Biochemist: How does an antibody grip a helical surface where greasy side chains lie among acidic ones that prefer water? Our target is a phosphorelay protein from Thalassorhabdomicrobium marinisediminis: MSALAISDGLAPIRSRFLDLLDARQTAIHADLEFVFAHPERAGPALERIMADLHKIAGTSGTLGFADLGDRARRAEYAIADLLDAPSGPATPVYMLIIDVLEAALDILDPAT

The starting Fv is: VH: EVQLQQPGPVLVKPGASVRMSCKASGYTFTRFLINWVKQSHGKSLEWIGIIDPKDGDTKYNQKFKGKATLTVDTSSSTAYMELNSLTSEDSAVYYCTRERKRPIPRPRKDYWGQGTSVTVSS VL: DVVLTQTPLSLPVNIGDQASISCKSTKSLVYFLFYNKLDWYLQKPGQSPQLLIYLASNRASGVPDRFSGSGSGTDFTLKISRVEAEDLGVYYCFQSYDLITFGSGTKLEIK

Computed backbone of the complex, before any changes:
Amino acid sequence: MSALAISDGLAPIRSRFLDLLDARQTAIHADLEFVFAHPERAGPALERIMADLHKIAGTSGTLGFADLGDRARRAEYAIADLLDAPSGPATPVYMLIIDVLEAALDILDPAT
Amino acid sequence: EVQLQQPGPVLVKPGASVRMSCKASGYTFTRFLINWVKQSHGKSLEWIGIIDPKDGDTKYNQKFKGKATLTVDTSSSTAYMELNSLTSEDSAVYYCTRERKRPIPRPRKDYWGQGTSVTVSS
Amino acid sequence: DVVLTQTPLSLPVNIGDQASISCKSTKSLVYFLFYNKLDWYLQKPGQSPQLLIYLASNRASGVPDRFSGSGSGTDFTLKISRVEAEDLGVYYCFQSYDLITFGSGTKLEIK
């Protein structure tokens, strides 16, 4: 199934989405590194990750990236739950964030 | 398909400079980094440095600071490396290779130029 | 600086033999809890290096399952379960945890 079915009408919007995805992925990666290095001060970094995930989730489905959007939403909600109940294990939440990073990079540089 | 095209062999005199190109195609040039790698005949690979084509930012192996200069021309999707003050120890094959900007995820496939052989001969 | 030490430097084998190559790092290469930023490359005669194993244990696209990587932290191993003629060349480990460093290489060659 080819992605070429949408040629002119959405190409500028898709290109801008990909540029923003690249920037958001970079920011999420940096904030996750901070979370790993400073777990006692992770709250603000997790809030920033949630905000970027929310934006990814809100725009991905309409541009043909529904799997990415679903992963971003799942990770966003898991972070919210962790912040509300911090005694739970954090590692499963971090894995969901990493899954979003992997899905984003597959879109930005698809393997053949 | 992703390609990194490097020029063929060059012969240069000691004390001169050489500038070699790495022309990228098949992907968005500014979304990936370019590494440069040296391989002397019969020896291991040495990392020279890395450049981000989006802003021209560079990092160098300390051994090659002052020896190598990395630049890009985004309008032609081409990375360049210049080597100055050439000696026989600079005779090697020089590769460019594409790098992801982030360590996660991993490259499932990577891309290397075919290498430029530089021979420094008096 | 991270130094990678490969052993052996030369590994003569017969076709069908098992081969094992070690790479040791002066610093832990663990990133993001469990990713080890150690890759393995093969350079066949006259060719550019090609990726075999990334993040210590994952096979790159198109790499046969007779290749396996293992290890964590500072000690890493590449194994070839049954060497074939196409496997001959020089194997390098590669780290990207702190800048970039290659191992010294292990030449896999026929006895």
């Amino acid at each position: 199934m080819s992605a070429l079915a949408i040629s002119d009408g959405l190409a500028p919007i898709r290109s801008r989405f990909l540029d923003l995805l690249d920037a958001r992925q970079t920011a999420i990666h940096a904030d996750l590194e901070f979370v790993f290095a400073h777990p006692e001060r992770a709250g603000p970094a997790l809030e920033r990750i949630m905000a970027d995930l929310h934006k990814i989730a809100g725009t991905s489905g309409t541009l043909g990236f529904a799997d990415l959007g679903d992963r971003a939403r799942r990770a966003e909600y898991a972070i919210a739950d962790l912040l509300d109940a911090p005694s739970g294990p954090a590692t499963p939440v971090y894995m969901l964030i990493i899954d979003v990073l992997e899905a984003a990079l597959d879109i930005l540089d698809p393997a053949t | 398909e992703v390609q990194l095209q490097q020029p063929g062999p060059v012969l240069v005199k000691p004390g001169a400079s050489v500038r070699m190109s790495c022309k990228a195609s098949g992907y968005t040039f500014t979304r990936f980094l370019i590494n440069w790698v040296k391989q002397s005949h019969g020896k291991s690979l040495e990392w020279i440095g890395i450049i981000d084509p989006k802003d021209g930012d560079t990092k160098y192996n300390q051994k090659f600071k002052g020896k190598a200069t990395l630049t890009v021309d985004t309008s032609s999707s081409t990375a360049y490396m210049e080597l100055n003050s050439l000696t026989s120890e600079d005779s090697a094959v020089y590769y460019c290779t594409r790098e992801r900007k982030r360590p996660i995820p991993r490259p499932r496939k990577d891309y290397w130029g075919q290498g430029t052989s530089v021979t420094v001969s008096s | 600086d991270v130094v990678l030490t490969q052993t052996p430097l030369s590994l003569p084998v017969n076709i069908g033999d098992q081969a094992s190559i070690s790479c040791k790092s002066t610093k832990s290469l663990v990133y993001f809890l469990f990713y080890n930023k150690l890759d393995w490359y093969l350079q066949k005669p006259g060719q550019s290096p090609q990726l075999l194993i990334y993040l210590a244990s994952n096979r790159a696209s198109g790499v046969p399952d007779r290749f396996s990587g293992s290890g964590s932290g500072t000690d890493f191993t590449l194994k070839i379960s049954r060497v074939e003629a196409e496997d001959l060349g020089v194997y390098y480990c590669f780290q990207s945890y702190d800048l970039i460093t290659f191992g010294s290489g292990t030449k896999l060659e026929i006895k």

Structural biologist: Every structure and binding effect here, however plausible, is computed rather than measured. Numbering is sequential along each chain; binder residues carry VH or VL, and the rest are the target's.

Biochemist: True or false: VH arginine 31 to tryptophan with VH isoleucine 104 to leucine weakens binding.

Structural biologist: The start has no reliable pose to supply contacts. False; predicted binding is far tighter, making this the incumbent. VH Trp31 packs against Leu18, Asp22 and Leu108 and hydrogen-bonds to Asp19, while VH Leu104 meets Leu101, Glu102 and Leu105. Both probably bury exposed leucines.

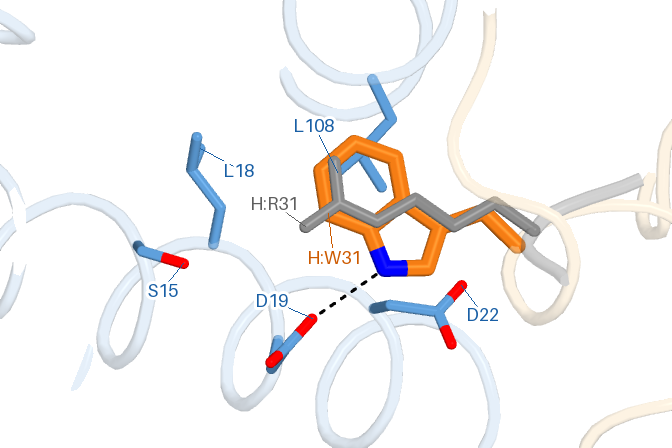
VH arginine 31 (gray) to tryptophan (orange), with target Leu18, Asp19, Asp22 and Leu108 (blue). Only one of the repeated predictions is pictured each time, with dashes for its possible hydrogen bonds; the discussion ignores those that don't recur across predictions.

Biochemist: Evaluate VH proline 105 to lysine, VH arginine 106 to alanine and VL phenylalanine 32 to methionine: better, worse or equivalent?

Structural biologist: Both VH residues touch Glu102, the arginine also pairing with Asp106; VL Phe32 covers the patch around Leu32 and Phe36. Predicted better, and kept. VH Lys105 pairs with Asp99, both new VH residues make backbone hydrogen bonds to Glu102, and VL Met32 covers less. The polar links may explain it.

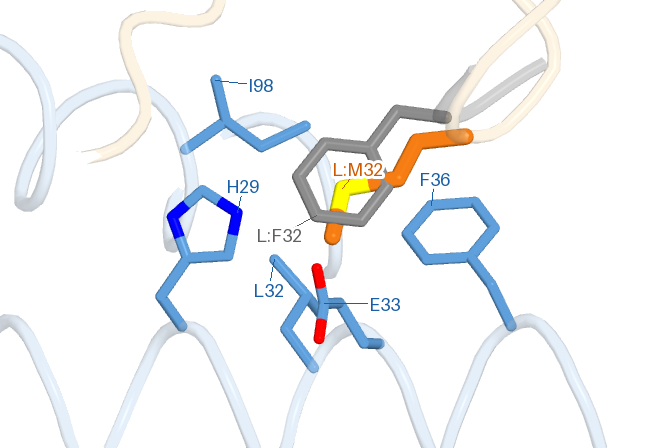
VL phenylalanine 32 to methionine, near Leu32, Glu33 and Phe36.

Biochemist: Would VL leucine 33 to proline hurt?

Structural biologist: The leucine rests on Phe36. Yes, it's predicted to hurt. Proline keeps that contact, but VH Lys105 leaves Ile98 and VH Lys109 loses a hydrogen bond, possibly the cost.

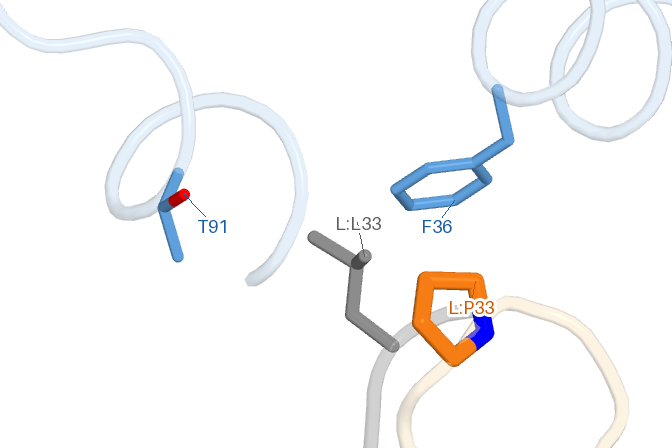
VL leucine 33 to proline, near Phe36 and Thr91.

Biochemist: True or false: VH tryptophan 31 to arginine with VH lysine 105 to proline binds less tightly.

Structural biologist: The tryptophan covers Leu18 and Leu108; the lysine pairs with Asp99. True, far less in the model. The pose shifts, and although VH Arg31 pairs with Asp19, the Leu18 and Asp99 contacts disappear. Either reversion could contribute.

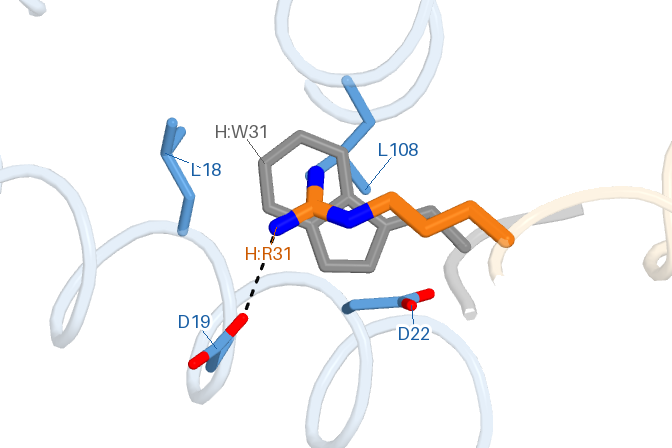
VH tryptophan 31 to arginine, near Leu18, Asp19 and Leu108.

Biochemist: Evaluate VH tryptophan 31 to asparagine, VH arginine 102 to leucine and VH alanine 106 to arginine.

Structural biologist: The originals touch the Leu18 patch, His29 and Glu102, respectively. A worse binder, computationally. In a shifted pose, VH Leu102 keeps His29 and VH Arg106 pairs with Asp106, but VH Asn31 only grazes Asp22, probably too small to cover the leucines.

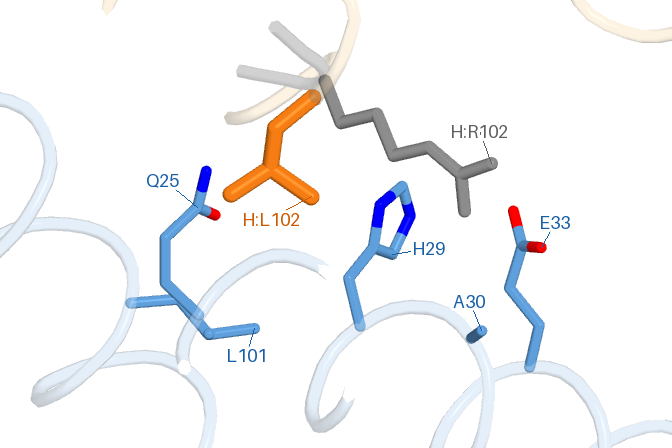
VH arginine 102 to leucine, near Gln25, His29 and Leu101.

Biochemist: Would VH leucine 33 to tyrosine, VH glutamate 99 to methionine and VH lysine 109 to arginine hurt?

Structural biologist: Only the lysine has a steady contact, to Asp109's backbone. No, they're predicted to help, and they stay. VH Arg109 reaches Thr112's backbone, and VH Leu104 gains packing on Leu101, Glu102 and Leu105. The other swaps may act indirectly, reshaping the loop or removing negative charge.

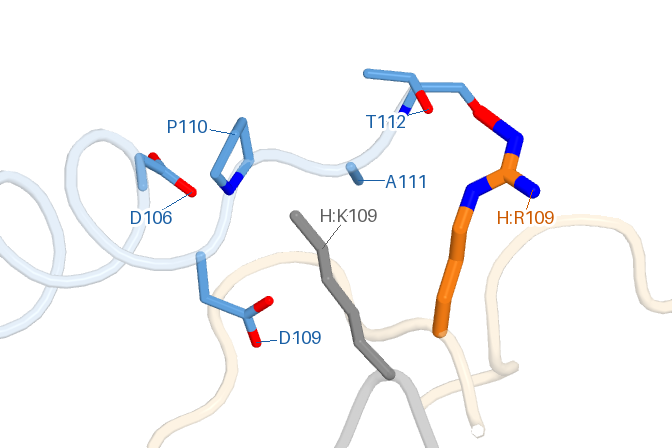
VH lysine 109 to arginine, near Asp109, Ala111 and Thr112.

Biochemist: True or false: VL leucine 33 to proline weakens this incumbent.

Structural biologist: The leucine still touches Phe36. False; predicted binding tightens, so proline stays. It and VL Phe34 both meet Phe36. That also happened earlier, but now without losses elsewhere, so the surrounding sequence apparently matters.

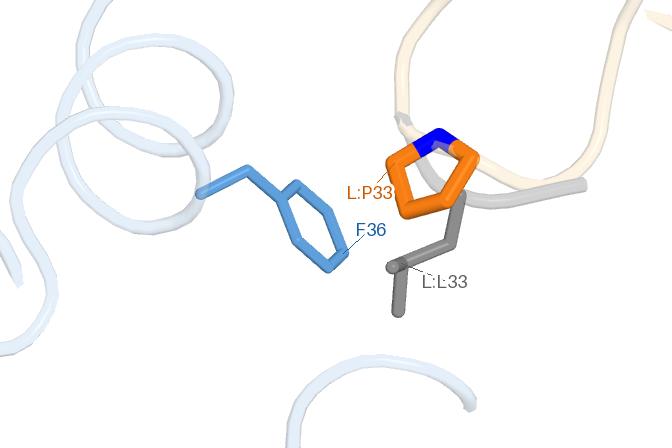
VL leucine 33 to proline, beside Phe36.

Biochemist: How do you rate VH arginine 100 to phenylalanine, VH arginine 108 to glutamine and VL tyrosine 31 to phenylalanine?

Structural biologist: VH Arg100 lies on Leu105 and pairs with Asp109, VH Arg108 brushes Ala111, and VL Tyr31 hydrogen-bonds to His29 and Glu33. Predicted far worse. No dependable pose remains, perhaps because phenylalanines cannot supply those polar links.

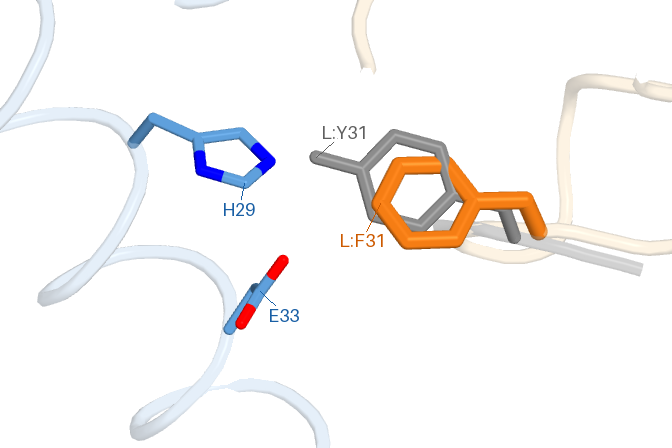
VL tyrosine 31 to phenylalanine, near His29 and Glu33.

Biochemist: Would VH arginine 109 to tyrosine with VL proline 33 to alanine hurt?

Structural biologist: The arginine now holds Ala111's backbone; the proline touches Phe36. Yes, the predicted loss is large. VH Tyr109 finds no steady partner and VL Ala33 scarcely reaches Phe36. Lost backbone bonds to Glu102 probably add to the damage.

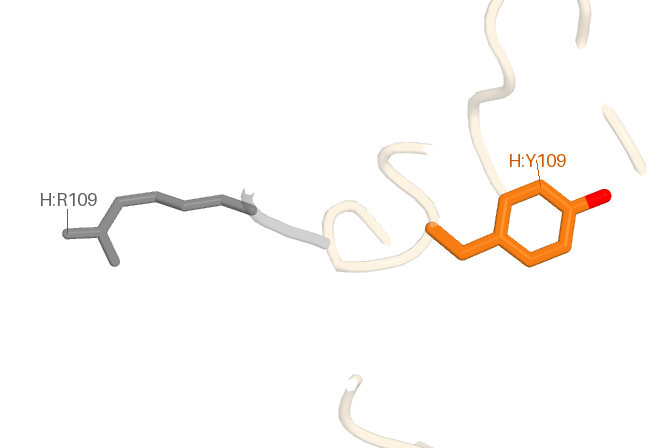
VH arginine 109 to tyrosine, with the old binder laid onto the new pose and no target residue close enough to draw.

Biochemist: True or false: VH phenylalanine 32 to tyrosine, VH arginine 100 to threonine and VH leucine 104 to phenylalanine weaken binding.

Structural biologist: The first two contact Asp109; the leucine nestles among His29, Leu101, Glu102 and Leu105. True, greatly, by prediction. VH Tyr32 hydrogen-bonds to Asp109, but VH Thr100 loses the salt bridge and VH Phe104 moves toward Ile98. The shifted pose pulls VH Trp31 off Leu18, likely a further cost.

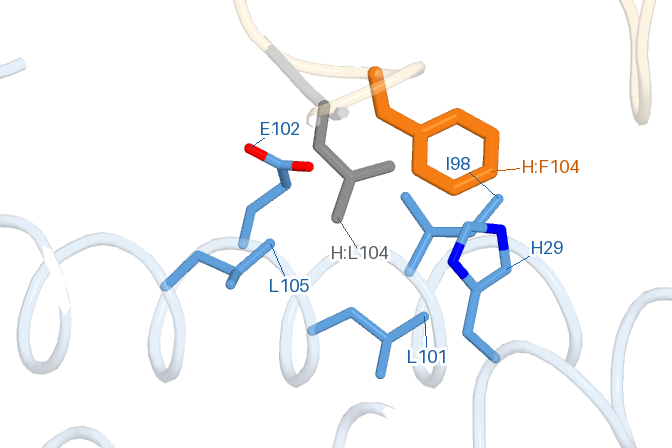
VH leucine 104 to phenylalanine, near Ile98, Leu101, Glu102 and Leu105.

Biochemist: Evaluate VH arginine 100 to aspartate, VH alanine 106 to tyrosine and VL proline 33 to isoleucine.

Structural biologist: The arginine pairs with Asp109, the alanine fits against Glu102, Leu105 and Asp106, and the proline meets Phe36. This mutant models far worse. VL Ile33 keeps Phe36, but VH Tyr106 disengages and VH Asp100 probably repels nearby Asp109.

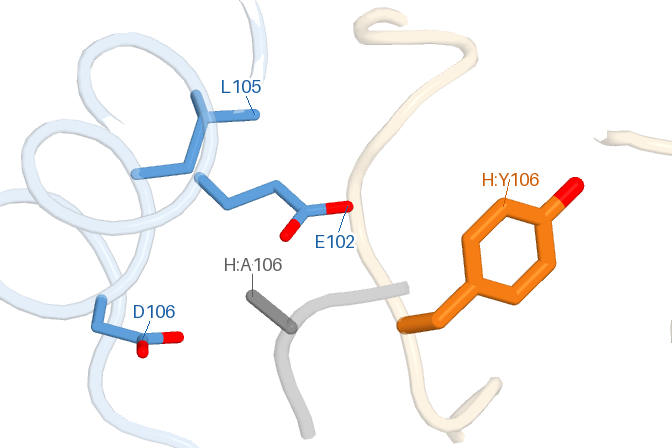
VH alanine 106 to tyrosine, near Glu102, Leu105 and Asp106.

Biochemist: Would VH phenylalanine 32 to valine, VH arginine 100 to tyrosine and VH arginine 108 to threonine hurt?

Structural biologist: The first two engage Asp109; the third skims Ala111. Yes, severely, the prediction says. No convincing pose emerges, plausibly because the hold on Asp109 is disrupted.

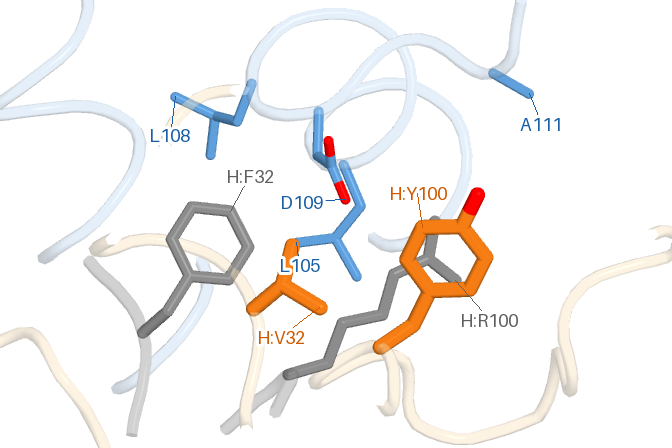
VH arginine 100 to tyrosine and VH phenylalanine 32 to valine, near Leu105 and Asp109.

Biochemist: True or false: VH tryptophan 31 to tyrosine, VH phenylalanine 32 to histidine and VL methionine 32 to valine loosen binding.

Structural biologist: The aromatics cover the Leu18 patch and Asp109; the methionine now spans His29, Leu32, Glu33, Phe36 and Ile98. True; modelled binding is far weaker. The new rings keep similar contacts, but VL Val32 reaches only Phe36 and the pose shifts, suggesting too little packing.

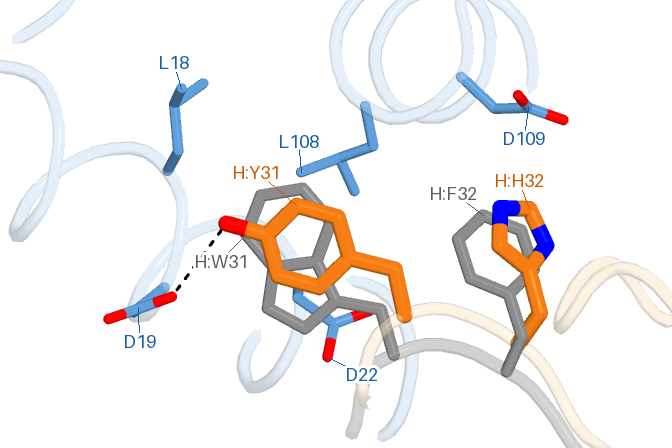
VH tryptophan 31 to tyrosine and VH phenylalanine 32 to histidine, near Leu18, Asp19 and Asp109.

Biochemist: VH leucine 104 to aspartate with VL tyrosine 35 to serine: better, worse or equivalent?

Structural biologist: The leucine occupies the Leu101 patch; the tyrosine hydrogen-bonds to Glu102. Predicted far worse. VH Asp104 retains only Leu105, VL Ser35 loses contact, and the backbone bonds to Glu102 go. A carboxylate presumably suits this greasy, acid-edged patch poorly.

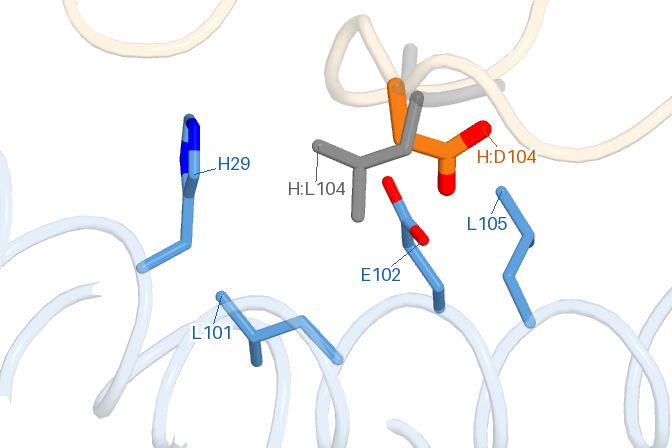
VH leucine 104 to aspartate, near Leu101, Glu102 and Leu105.

Biochemist: Would VH tryptophan 31 to arginine, VH arginine 109 to lysine and VL methionine 32 to leucine hurt?

Structural biologist: They touch the Leu18 patch, Ala111 and the Leu32 patch, respectively. No real effect is predicted, so the incumbent stands. VH Lys109 lets go and VL Leu32 covers less, but VH Arg31 pairs with Asp19 while touching Asp22 and Leu108, perhaps compensating.

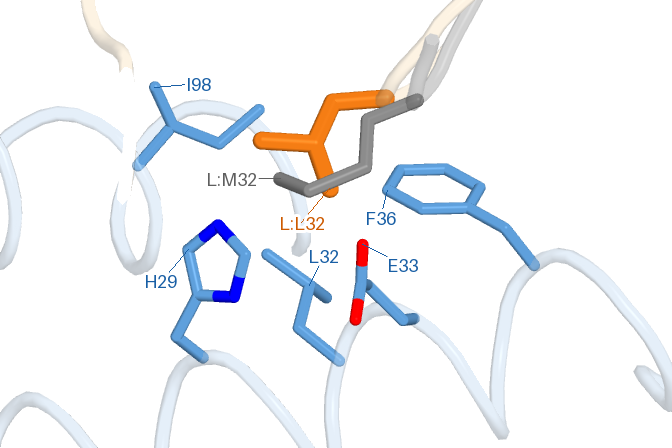
VL methionine 32 to leucine, near His29, Leu32 and Phe36.

Biochemist: True or false: VH alanine 106 to glycine, VL methionine 32 to leucine and VL proline 33 to leucine weaken binding.

Structural biologist: The alanine holds Glu102, Leu105 and Asp106; the VL pair share Phe36. True, with a large predicted drop. Both leucines keep Phe36, but VH Gly106 loses its contacts, possibly through greater flexibility and the missing methyl.

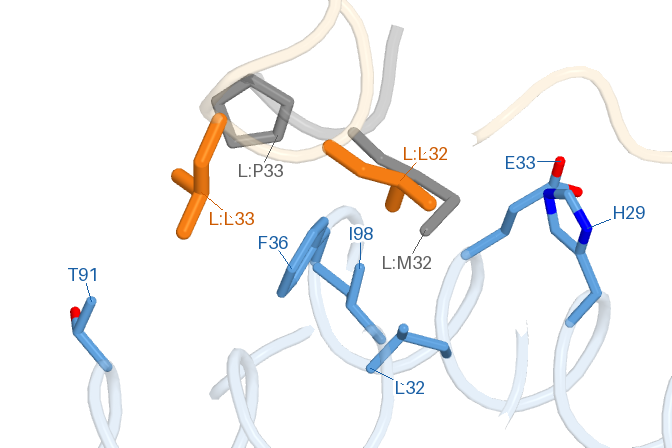
VL methionine 32 to leucine and VL proline 33 to leucine, near Leu32 and Phe36.

Biochemist: Evaluate VL tyrosine 31 to arginine, VL methionine 32 to isoleucine and VL lysine 37 to glutamate.

Structural biologist: The tyrosine bonds to His29 and Glu33, the methionine covers the Leu32 patch, and the lysine has no steady partner. Predicted better, and kept. VL Arg31 leans on Glu33, VL Ile32 retains most of the patch, and VH Pro103 and VL Tyr35 gain packing. Yet VL Glu37 sits near like-charged Glu33, so the contacts don't fully explain the gain.

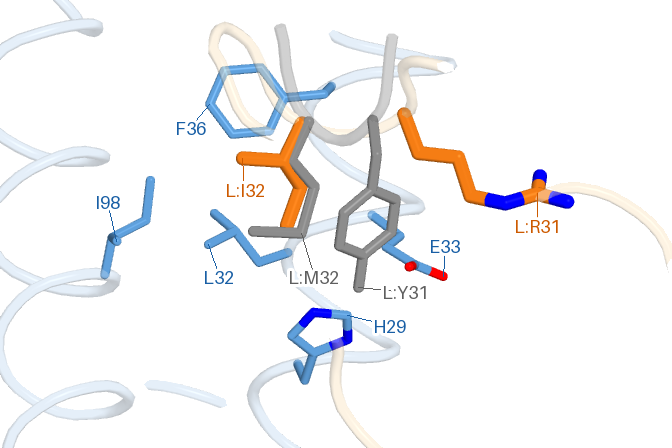
VL methionine 32 to isoleucine and VL tyrosine 31 to arginine, near His29, Glu33 and Phe36.

Biochemist: Which design is best overall?

Structural biologist: That last mutant, predicted to bind far better than the start: VH: EVQLQQPGPVLVKPGASVRMSCKASGYTFTWFYINWVKQSHGKSLEWIGIIDPKDGDTKYNQKFKGKATLTVDTSSSTAYMELNSLTSEDSAVYYCTRMRKRPLKAPRRDYWGQGTSVTVSS VL: DVVLTQTPLSLPVNIGDQASISCKSTKSLVRIPFYNELDWYLQKPGQSPQLLIYLASNRASGVPDRFSGSGSGTDFTLKISRVEAEDLGVYYCFQSYDLITFGSGTKLEIK

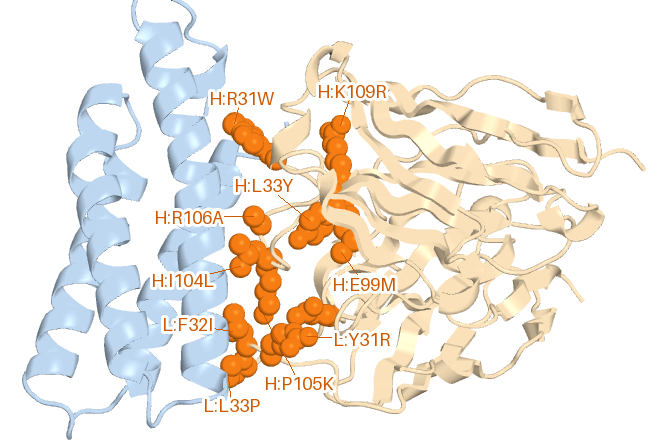
The final complex, target pale blue and binder pale orange, with side chains changed from the start as orange spheres.

Biochemist: So what does this target want?

Structural biologist: The predictions favor hydrophobic packing bordered by partners for the acids. That means VH Trp31 over Leu18 and Leu108, though arginine passes in one combination; VH Leu104 against Leu101 and Leu105; and VL Ile32 with, context permitting, VL Pro33 on Phe36. VH Arg98 and VH Arg100 pair with Asp109, and VH Arg102 with Asp22. Glu102 takes hydrogen bonds from VL Tyr35 and the backbone at VH Lys105 and small VH Ala106.

They disfavor replacing VH Arg100, an acid or aromatic ring at VH 104, glycine or bulk at VH 106, and short side chains at VH 31 or VL 32. Those swaps all come bundled with others, so individual blame remains an inference.